# Side-chain substitutions in a minibinder against a PPOX class F420-dependent enzyme

The target is a PPOX class F420-dependent enzyme from Gammaproteobacteria, possibly a single domain of it: MGRNQLSSAKYLSFATFRKNGKAVATPVWFAEEASVFYIFSASDAGKVKRLRHSGRSRIAACSATGKLMGEWVDTLAELIPDRDGEKEALAALRRKYGWQMWTTDFLSKLSGKIDKRAYIRVRVQSEAPSGQMNHG

The starting binder has 81 residues: SLSVEEKVKMDIKQFRKENKEFLNQLKPKLSRKETVIAGYVSAGGLNYELAKKYGLSKKKRKEVMKILIKIVDEELKKLFN

Here is the predicted structure of the unmutated complex.
């Protein structure tokens, strides 16, 4: 349906939700590895603030300007809290975007913003069965 | 089958297109000085990638870097004229 378009996309529209339920979506770079999507943002960005409140999110393939190129898929996003997880996310982004990511990292270092990033792990939301209640 | 030299030339040709687009996207958000820095850092980044990907000698890395700098110089001149 729409989920296979995600793996071939260069950009995702990443939607997070305000407390009133309104969605705010922006185009982001992303790297998918082992069914996990990694993205990054400035730690003071609105999407990060919203994710501290709720991990509810949606993703869709999009153009660089955010024009949708596929259907929304419900996801659960979390801010990566540990250094090893952040290194994993950064490495994935560098593998996908190559010299563009290295240039972006360098510019972030020059502006002093490299240490003020948040990395985000996003998973397609699934409803796993909770156990073996129905055994007939 | 393509030789390493031809693969390098193809990757450099692709870089010219991608670097032009990348710098155009950065220009409205960055100072001129920062945009110039981005151009040269991008050339260094690709040179590093090609050296690893194809096992380029030190001599070949220097040769490739000169080509990439020329491309960046050309694109920066177009961008700021």
């Amino acid at each position: 349906m729409g989920r296979n378009q995600l793996s071939s996309a260069k950009y995702l529209s990443f939607a997070t939700f305000r407390k009133n339920g309104k969605a705010v979506a922006t185009p982001v770079w992303f790297a998918e590895e082992a069914s996990v999507f990694y993205i990054f943002s400035a730690s003071d960005a609105g999407k990060v603030k919203r994710l501290r409140h709720s991990g509810r999110s949606r993703i869709a393939a999009c153009s660089a300007t955010g024009k949708l190129m596929g259907e929304w898929v419900d996801t659960l996003a979390e801010l990566i809290p540990d250094r090893d997880g952040e290194k994993e996310a950064l490495a994935a982004l560098r593998r996908k975007y190559g010299w563009q990511m290295w240039t972006t990292d360098f510019l972030s270092k020059l502006s002093g913003k490299i240490d003020k990033r948040a990395y985000i792990r996003v998973r397609v939301q699934s409803e796993a069965p909770s156990g073996q209640m129905n055994h007939g | 089958s393509l030789s390493v030299e031809e693969k390098v030339k193809m990757d450099i040709k692709q870089f010219r297109k991608e670097n032009k687009e990348f710098l155009n996207q950065l220009k409205p958000k960055l100072s001129r000085k920062e945009t110039v820095i981005a151009g040269y850092v991008s050339a260094g980044g690709l040179n590093y990638e090609l050296a690893k990907k194809y096992g380029l000698s030190k001599k070949k890395r220097k040769e490739v870097m000169k080509i990439l700098i020329k491309i960046v110089d050309e694109e920066l001149k177009k961008l700021f004229n």

The site centres on a largely hydrophobic helical stretch of the target that displays Trp99, Gln100, Trp102, Thr103, Phe106 and Leu107, bordered by loops carrying Lys10, Tyr11, Trp29, Ala64 and Gly98. The binder meets it with helices 1 and 2. All structures and binding outcomes here come from prediction, and none has been measured. Each candidate is built on, and compared with, the best design so far, which is its parent sequence.

## L46F

Binder Leu46, on helix 2, lies against target Trp99. Evaluated for its predicted effect on binding, L46F comes out favorable. Phe46 keeps the tryptophan contact, while binder Glu21 gains target Ala64 and binder Ile37 gains target Leu107. An aromatic ring probably offers the indole a broader surface. This candidate becomes the parent sequence.

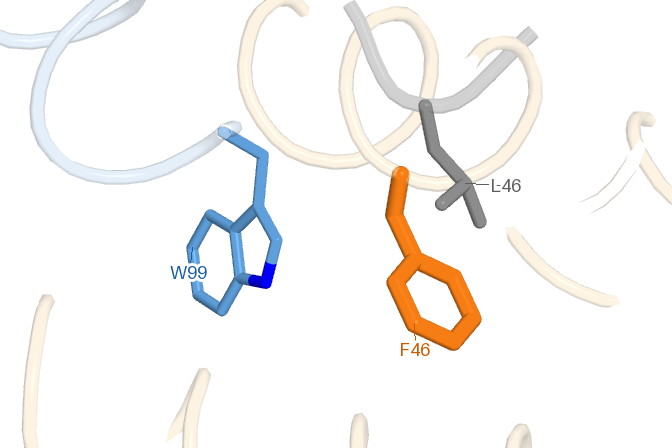
L46F beside target Trp99, with the old side chain in gray, the new one in orange and the target in blue. Here and below, any dashes link polar atoms that lie close in one sampled model; the text counts only contacts that most of the models share.

## E21F/I37R/F46L

Binder Glu21 hydrogen-bonds to target Tyr11 and touches Ala64, binder Ile37 rests on target Leu107 and Leu110, and binder Phe46 meets Trp99. With E21F/I37R/F46L, the binder likely ranks far below the parent sequence. No reliable complex emerges. Losing a hydrogen bond, putting charge against leucines and undoing L46F could each contribute.

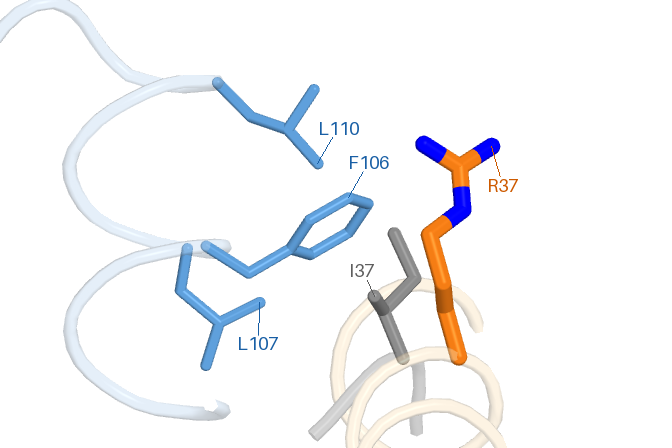
I37R with target Phe106, Leu107 and Leu110.

## L26A

Leu26, on binder helix 1, only grazes target Leu107. With L26A introduced, predicted affinity falls sharply, and the binder cannot be placed with confidence. So marginal a contact does not explain the loss; the leucine may help hold the binder's own helices together.

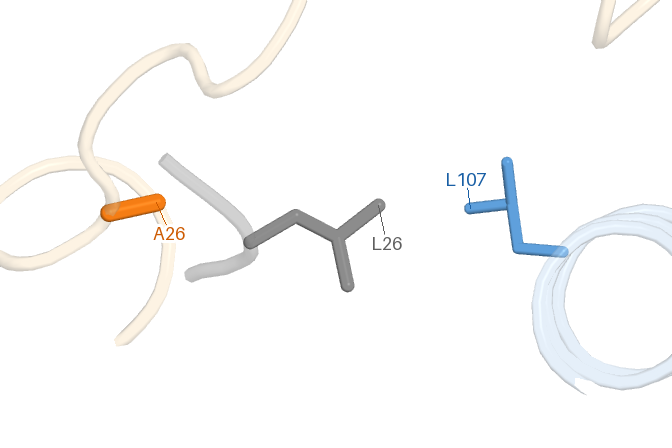
L26A overlaid on the parent's pose, near target Leu107.

## E18R/L26F/E34D

In the binder, Glu18 lies against target Trp99, Leu26 brushes Leu107, and Glu34 lightly contacts Leu107 and Ser111. The computed binding call for E18R/L26F/E34D is unfavorable. Arg18 still meets Trp99, as binder Asn19 now does; Phe26 settles against Leu107, and Asp34 just reaches it. However, Arg18 brings a positive charge close to target Lys10, and that repulsion may outweigh the added packing.

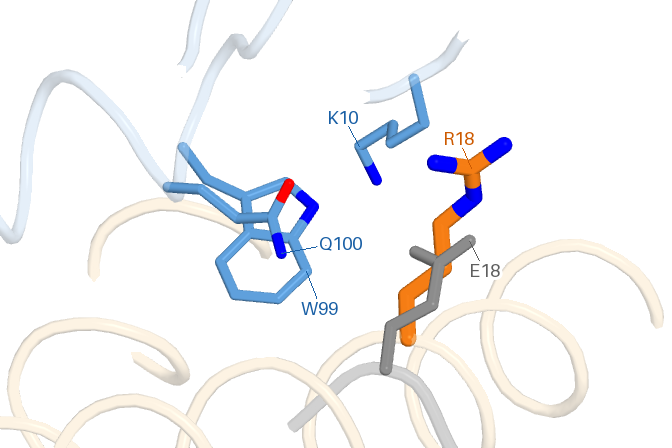
E18R with target Lys10, Trp99 and Gln100.

## E34D/F46V

On binder helix 2, Glu34 skims target Leu107 and Ser111, and Phe46 sits against Trp99. With E34D/F46V, the binder is expected to rank well below the parent sequence. Its bound position is uncertain. A short, branched valine probably cannot replace the ring at Trp99, although both new residues are also weaker helix formers.

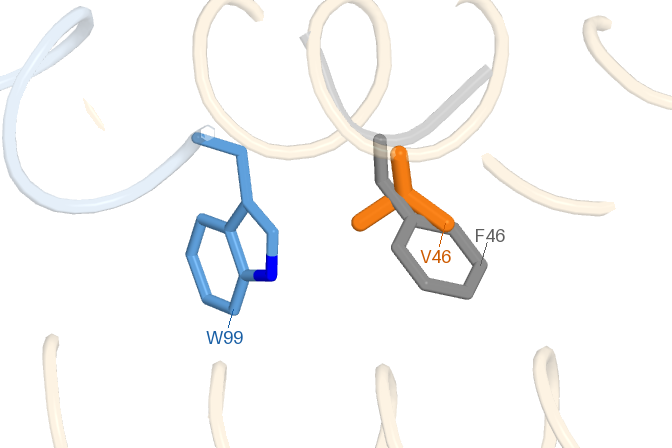
F46V overlaid on the parent's pose, beside target Trp99.

## F15V/F22I/S42A

Binder Phe15 touches target Trp99, and binder Phe22 nestles among Trp29, Trp99, Gln100 and Thr103. Binder Ser42 contacts Trp99 and makes a backbone hydrogen bond to Thr103. With F15V/F22I/S42A introduced, modelled affinity drops steeply, leaving no dependable binding mode. Stripping aromatic surface from around Trp99 is a plausible cause, but the substitutions cannot be separated.

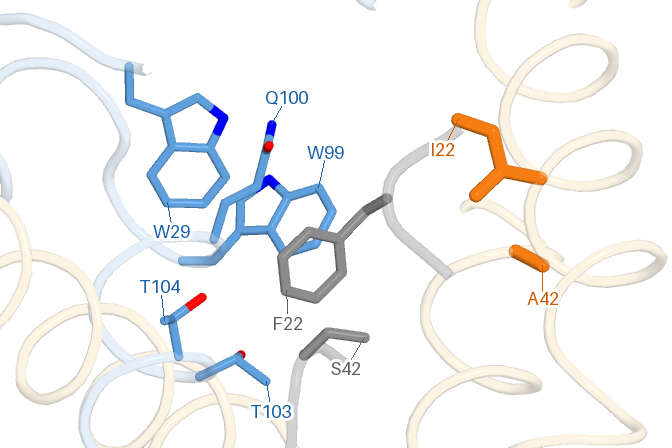
F22I and S42A overlaid on the parent's pose, with target Trp29, Trp99, Gln100 and Thr103.

## I37Y/A38Y/V41Y

Along binder helix 2, Ile37 meets target Leu107 and Leu110, Ala38 meets Leu107, and Val41 meets Thr103 and Phe106. The predicted effect of I37Y/A38Y/V41Y on binding is strongly unfavorable. No convincing complex forms in the model, perhaps because three tyrosines are too bulky where the helices approach closely.

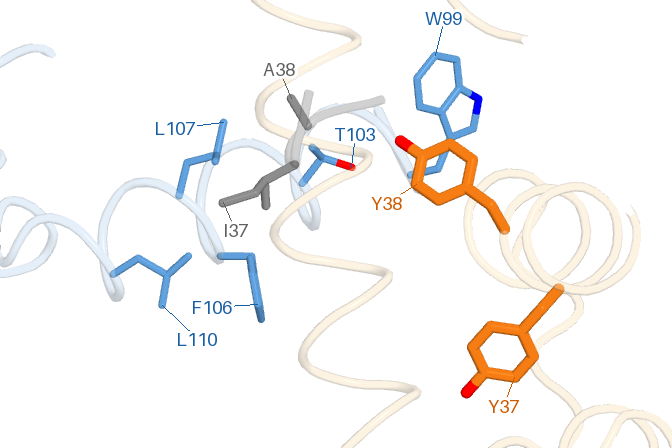
I37Y and A38Y overlaid on the parent's pose, with target Thr103, Phe106, Leu107 and Leu110.

## F22S

Binder Phe22 bridges target Trp29 and the helical residues Trp99, Gln100 and Thr103. With F22S alone, the binder likely ranks far beneath the parent sequence, and its placement becomes unreliable. A small polar serine presumably leaves empty the space that the ring fills.

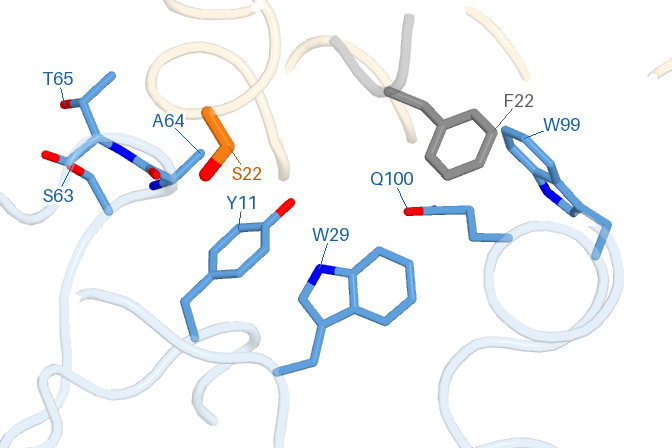
F22S overlaid on the parent's pose, with target residues including Tyr11, Trp29, Trp99 and Gln100.

## A38M

The methyl group of binder Ala38 rests against target Leu107. With A38M introduced, computed affinity falls a long way. There is no trustworthy pose to inspect, but methionine is hydrophobic too, so lack of room is the likelier problem.

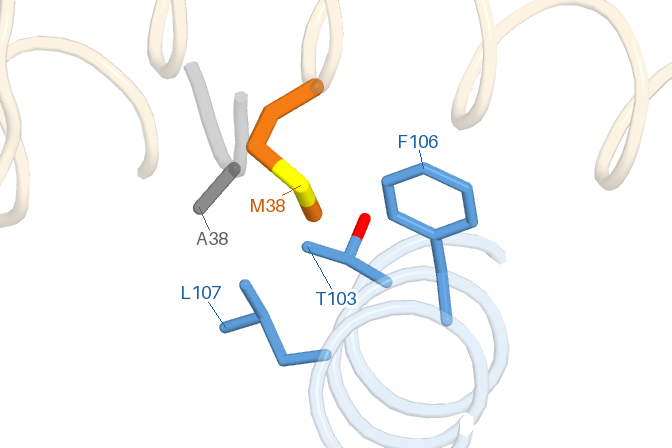
A38M with target Thr103, Phe106 and Leu107.

## E18D

Binder Glu18 lies along target Trp99, and E18D shortens it by one methylene while keeping the charge. The predicted binding call is strongly unfavorable, with no well-defined complex. In this parent sequence, aspartate's shorter reach or lower helix propensity may be costly, though the contacts do not settle the matter.

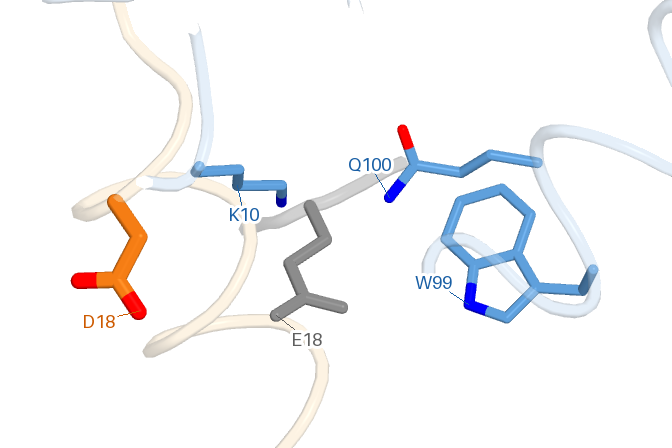
E18D overlaid on the parent's pose, with target Lys10, Trp99 and Gln100.

## V41A/G45R

On binder helix 2, Val41 contacts target Thr103 and Phe106, while Gly45 hardly reaches Trp99. With V41A/G45R, the binder likely ranks above the parent sequence.

Arg45 lies against both Trp99 and Trp102 of the target, and Ala41 retains only Phe106. Binder Asn19 gains Trp99, whereas binder Ala38 loses Leu107 and binder Glu49 gives up Gly98 and its hydrogen bond to the Trp99 backbone. Arginine's long chain and flat cationic tip suit indole rings, and both substitutions should steady the helix, so either may contribute. Both join L46F in the parent sequence.

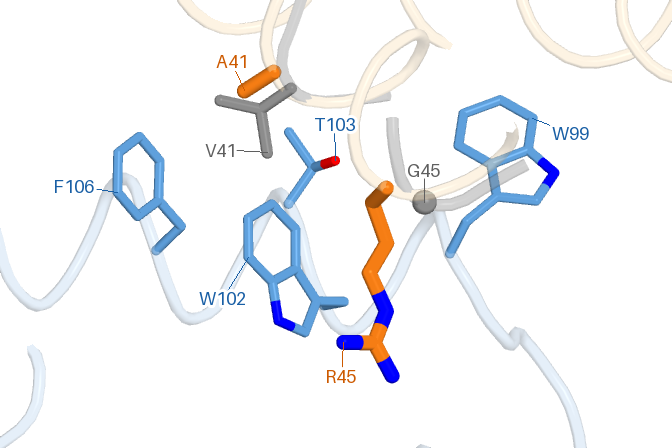
V41A and G45R with target Trp99, Trp102, Thr103 and Phe106.

## F22Q/R45E

Binder Phe22 sits among target Trp29, Trp99, Gln100 and Thr103, and binder Arg45 spans Trp99 and Trp102. With F22Q/R45E introduced, predicted affinity plunges, and the binder finds no settled position. Glutamine probably replaces the ring poorly, and a carboxylate lacks arginine's attraction to tryptophan faces.

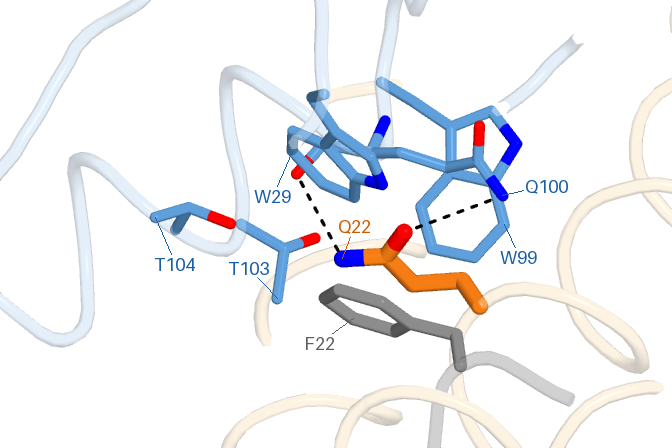
F22Q with target Trp29, Trp99, Gln100 and Thr103.

## F22V/L30F/F46E

Binder Phe22 and Phe46 both contact target Trp99, while Leu30, in a binder loop, just brushes Leu107. The computed effect of F22V/L30F/F46E on binding is heavily unfavorable. The docking is too uncertain to read, but removing both rings from the tryptophan is a reasonable explanation; the part played by Phe30 is unknown.

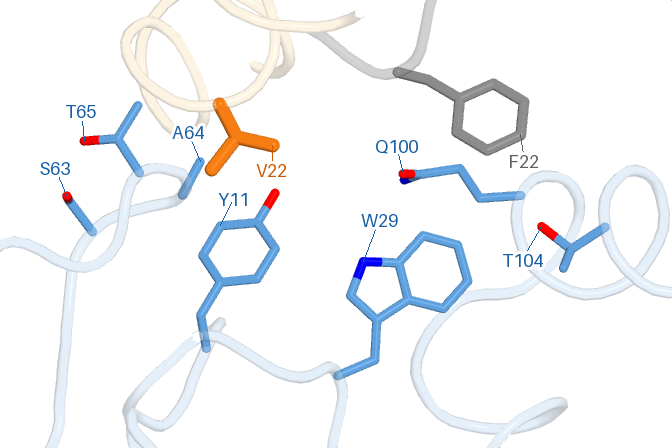
F22V overlaid on the parent's pose, with target residues including Tyr11, Trp29, Ala64 and Gln100.

## E18M/F22W/A41M

In the binder, Glu18 touches target Trp99, Phe22 fills the space beside Trp29, and Ala41 faces Phe106. With E18M/F22W/A41M, the binder is expected to rank far below the parent sequence. No credible pose results. Tryptophan may be too large for position 22, though either methionine could also be responsible.

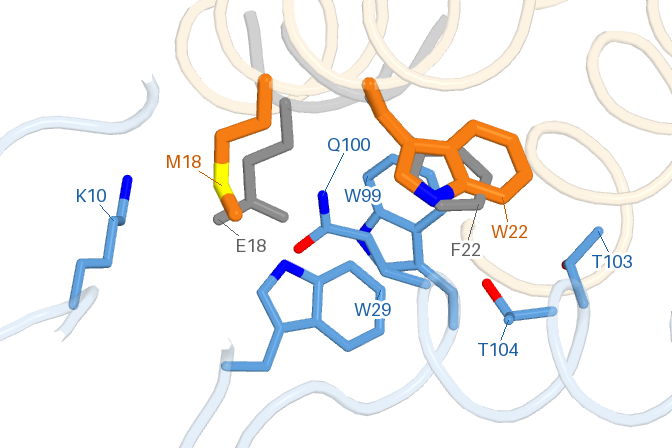
F22W and E18M with target Lys10, Trp29, Trp99, Gln100 and Thr103.

## F22V/Q25I

Binder Gln25 touches and hydrogen-bonds to target Tyr11, a helical turn from where Phe22 meets target Trp29, Trp99, Gln100 and Thr103. With F22V/Q25I introduced, modelled affinity falls markedly.

Val22 keeps Trp99 and Gln100 but no longer reaches Trp29 or Thr103, and Ile25 touches Tyr11 without the hydrogen bond. Binder Asn19 also loses Trp99. A new salt bridge from binder Glu18 to target Lys10 and renewed contact between binder Ala38 and Leu107 apparently cannot compensate.

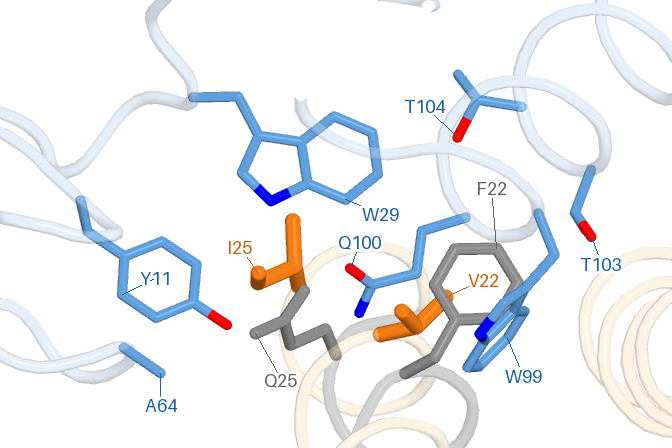
F22V and Q25I with target Tyr11, Trp29, Trp99, Gln100 and Thr103.

## F22A/Q25L/A41M

This candidate replaces binder Phe22 beside target Trp29 and Trp99, binder Gln25 at Tyr11, and binder Ala41 at Phe106. The predicted call on binding is again strongly unfavorable, and the interface cannot be modelled reliably. Losing the ring might suffice, as it does with F22S, but leucine also forfeits a hydrogen bond and methionine may crowd Phe106.

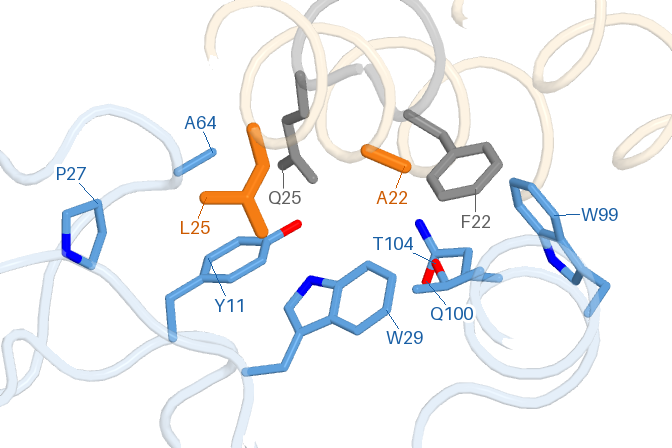
F22A and Q25L with target Tyr11, Trp29, Trp99 and Gln100.

## E18D/N19L/N24K

On binder helix 1, Glu18 and Asn19 both touch target Trp99, while Asn24 makes no lasting target contact. With E18D/N19L/N24K, the binder likely ranks above the parent sequence.

Asp18 keeps Trp99 and forms a salt bridge with target Lys10, Leu19 lies against Trp99, and Lys24 still has no steady partner on the target. E18D alone fares very badly in the earlier parent sequence, so its effect seems to depend on context. Leucine and lysine favor helices more than asparagine does and may offset the aspartate, while Leu19 or the Arg45 now present may secure the hold on Trp99. All three substitutions are carried forward.

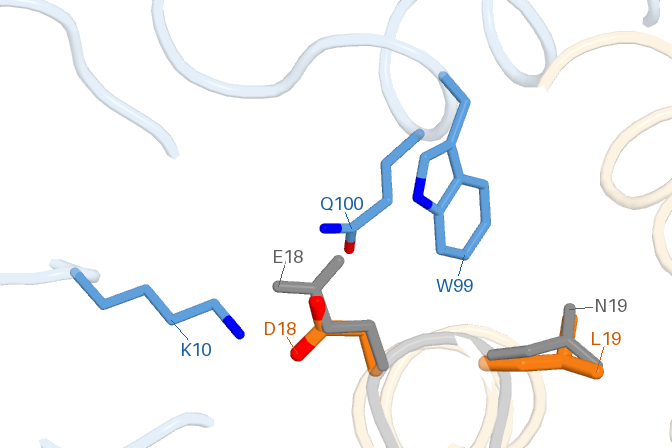
E18D and N19L with target Lys10, Trp99 and Gln100.

## A41P

Binder Ala41 contacts target Phe106 from within helix 2. With A41P introduced, predicted affinity falls. Pro41 touches target Trp102 instead of Phe106. Proline lacks the amide hydrogen needed for helical hydrogen bonding, so a local distortion probably shifts the contact.

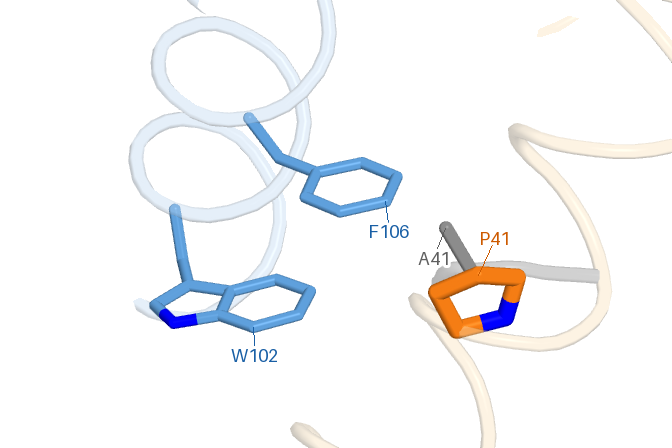
A41P with target Trp102 and Phe106.

## The final design and what the target wants

The best design carries E18D/N19L/N24K/V41A/G45R/L46F. It has a confidently modelled interface and is predicted to bind far better than the start: SLSVEEKVKMDIKQFRKDLKEFLKQLKPKLSRKETVIAGYASAGRFNYELAKKYGLSKKKRKEVMKILIKIVDEELKKLFN

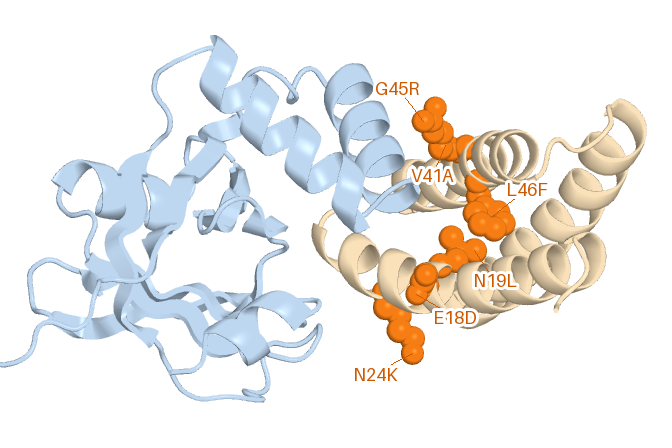
The final complex, with the target in pale blue, the binder in pale orange and side chains that differ from the start as orange spheres.

Above all, the predictions favor a binder that surrounds target Trp99, here with Phe15, Asp18, Leu19, Phe22, Ser42, Arg45, Phe46 and Glu49. Phenylalanine is preferred to leucine at binder position 46. At position 22 it also reaches target Trp29, Gln100 and Thr103, and every candidate replacing it ranks far lower, although only F22S tests that position alone.

Along binder helix 2, the favored pattern is small side chains at 38, 41 and 42, near target Leu107, Phe106 and Thr103, followed by Arg45 across Trp99 and Trp102. The target's loops call for polar partners: acidic binder residues at 18 and 21 pair with Lys10, binder Glu21 hydrogen-bonds to Tyr11, and binder Gln25 to Tyr11 and Trp29.

Within the binder, the predictions argue against bulk at 38, proline at 41, trimming Leu26 to alanine and, more tentatively, positive charge at 18. Even a conservative substitution needs care, since Asp18 is favored only in the company of the other final substitutions.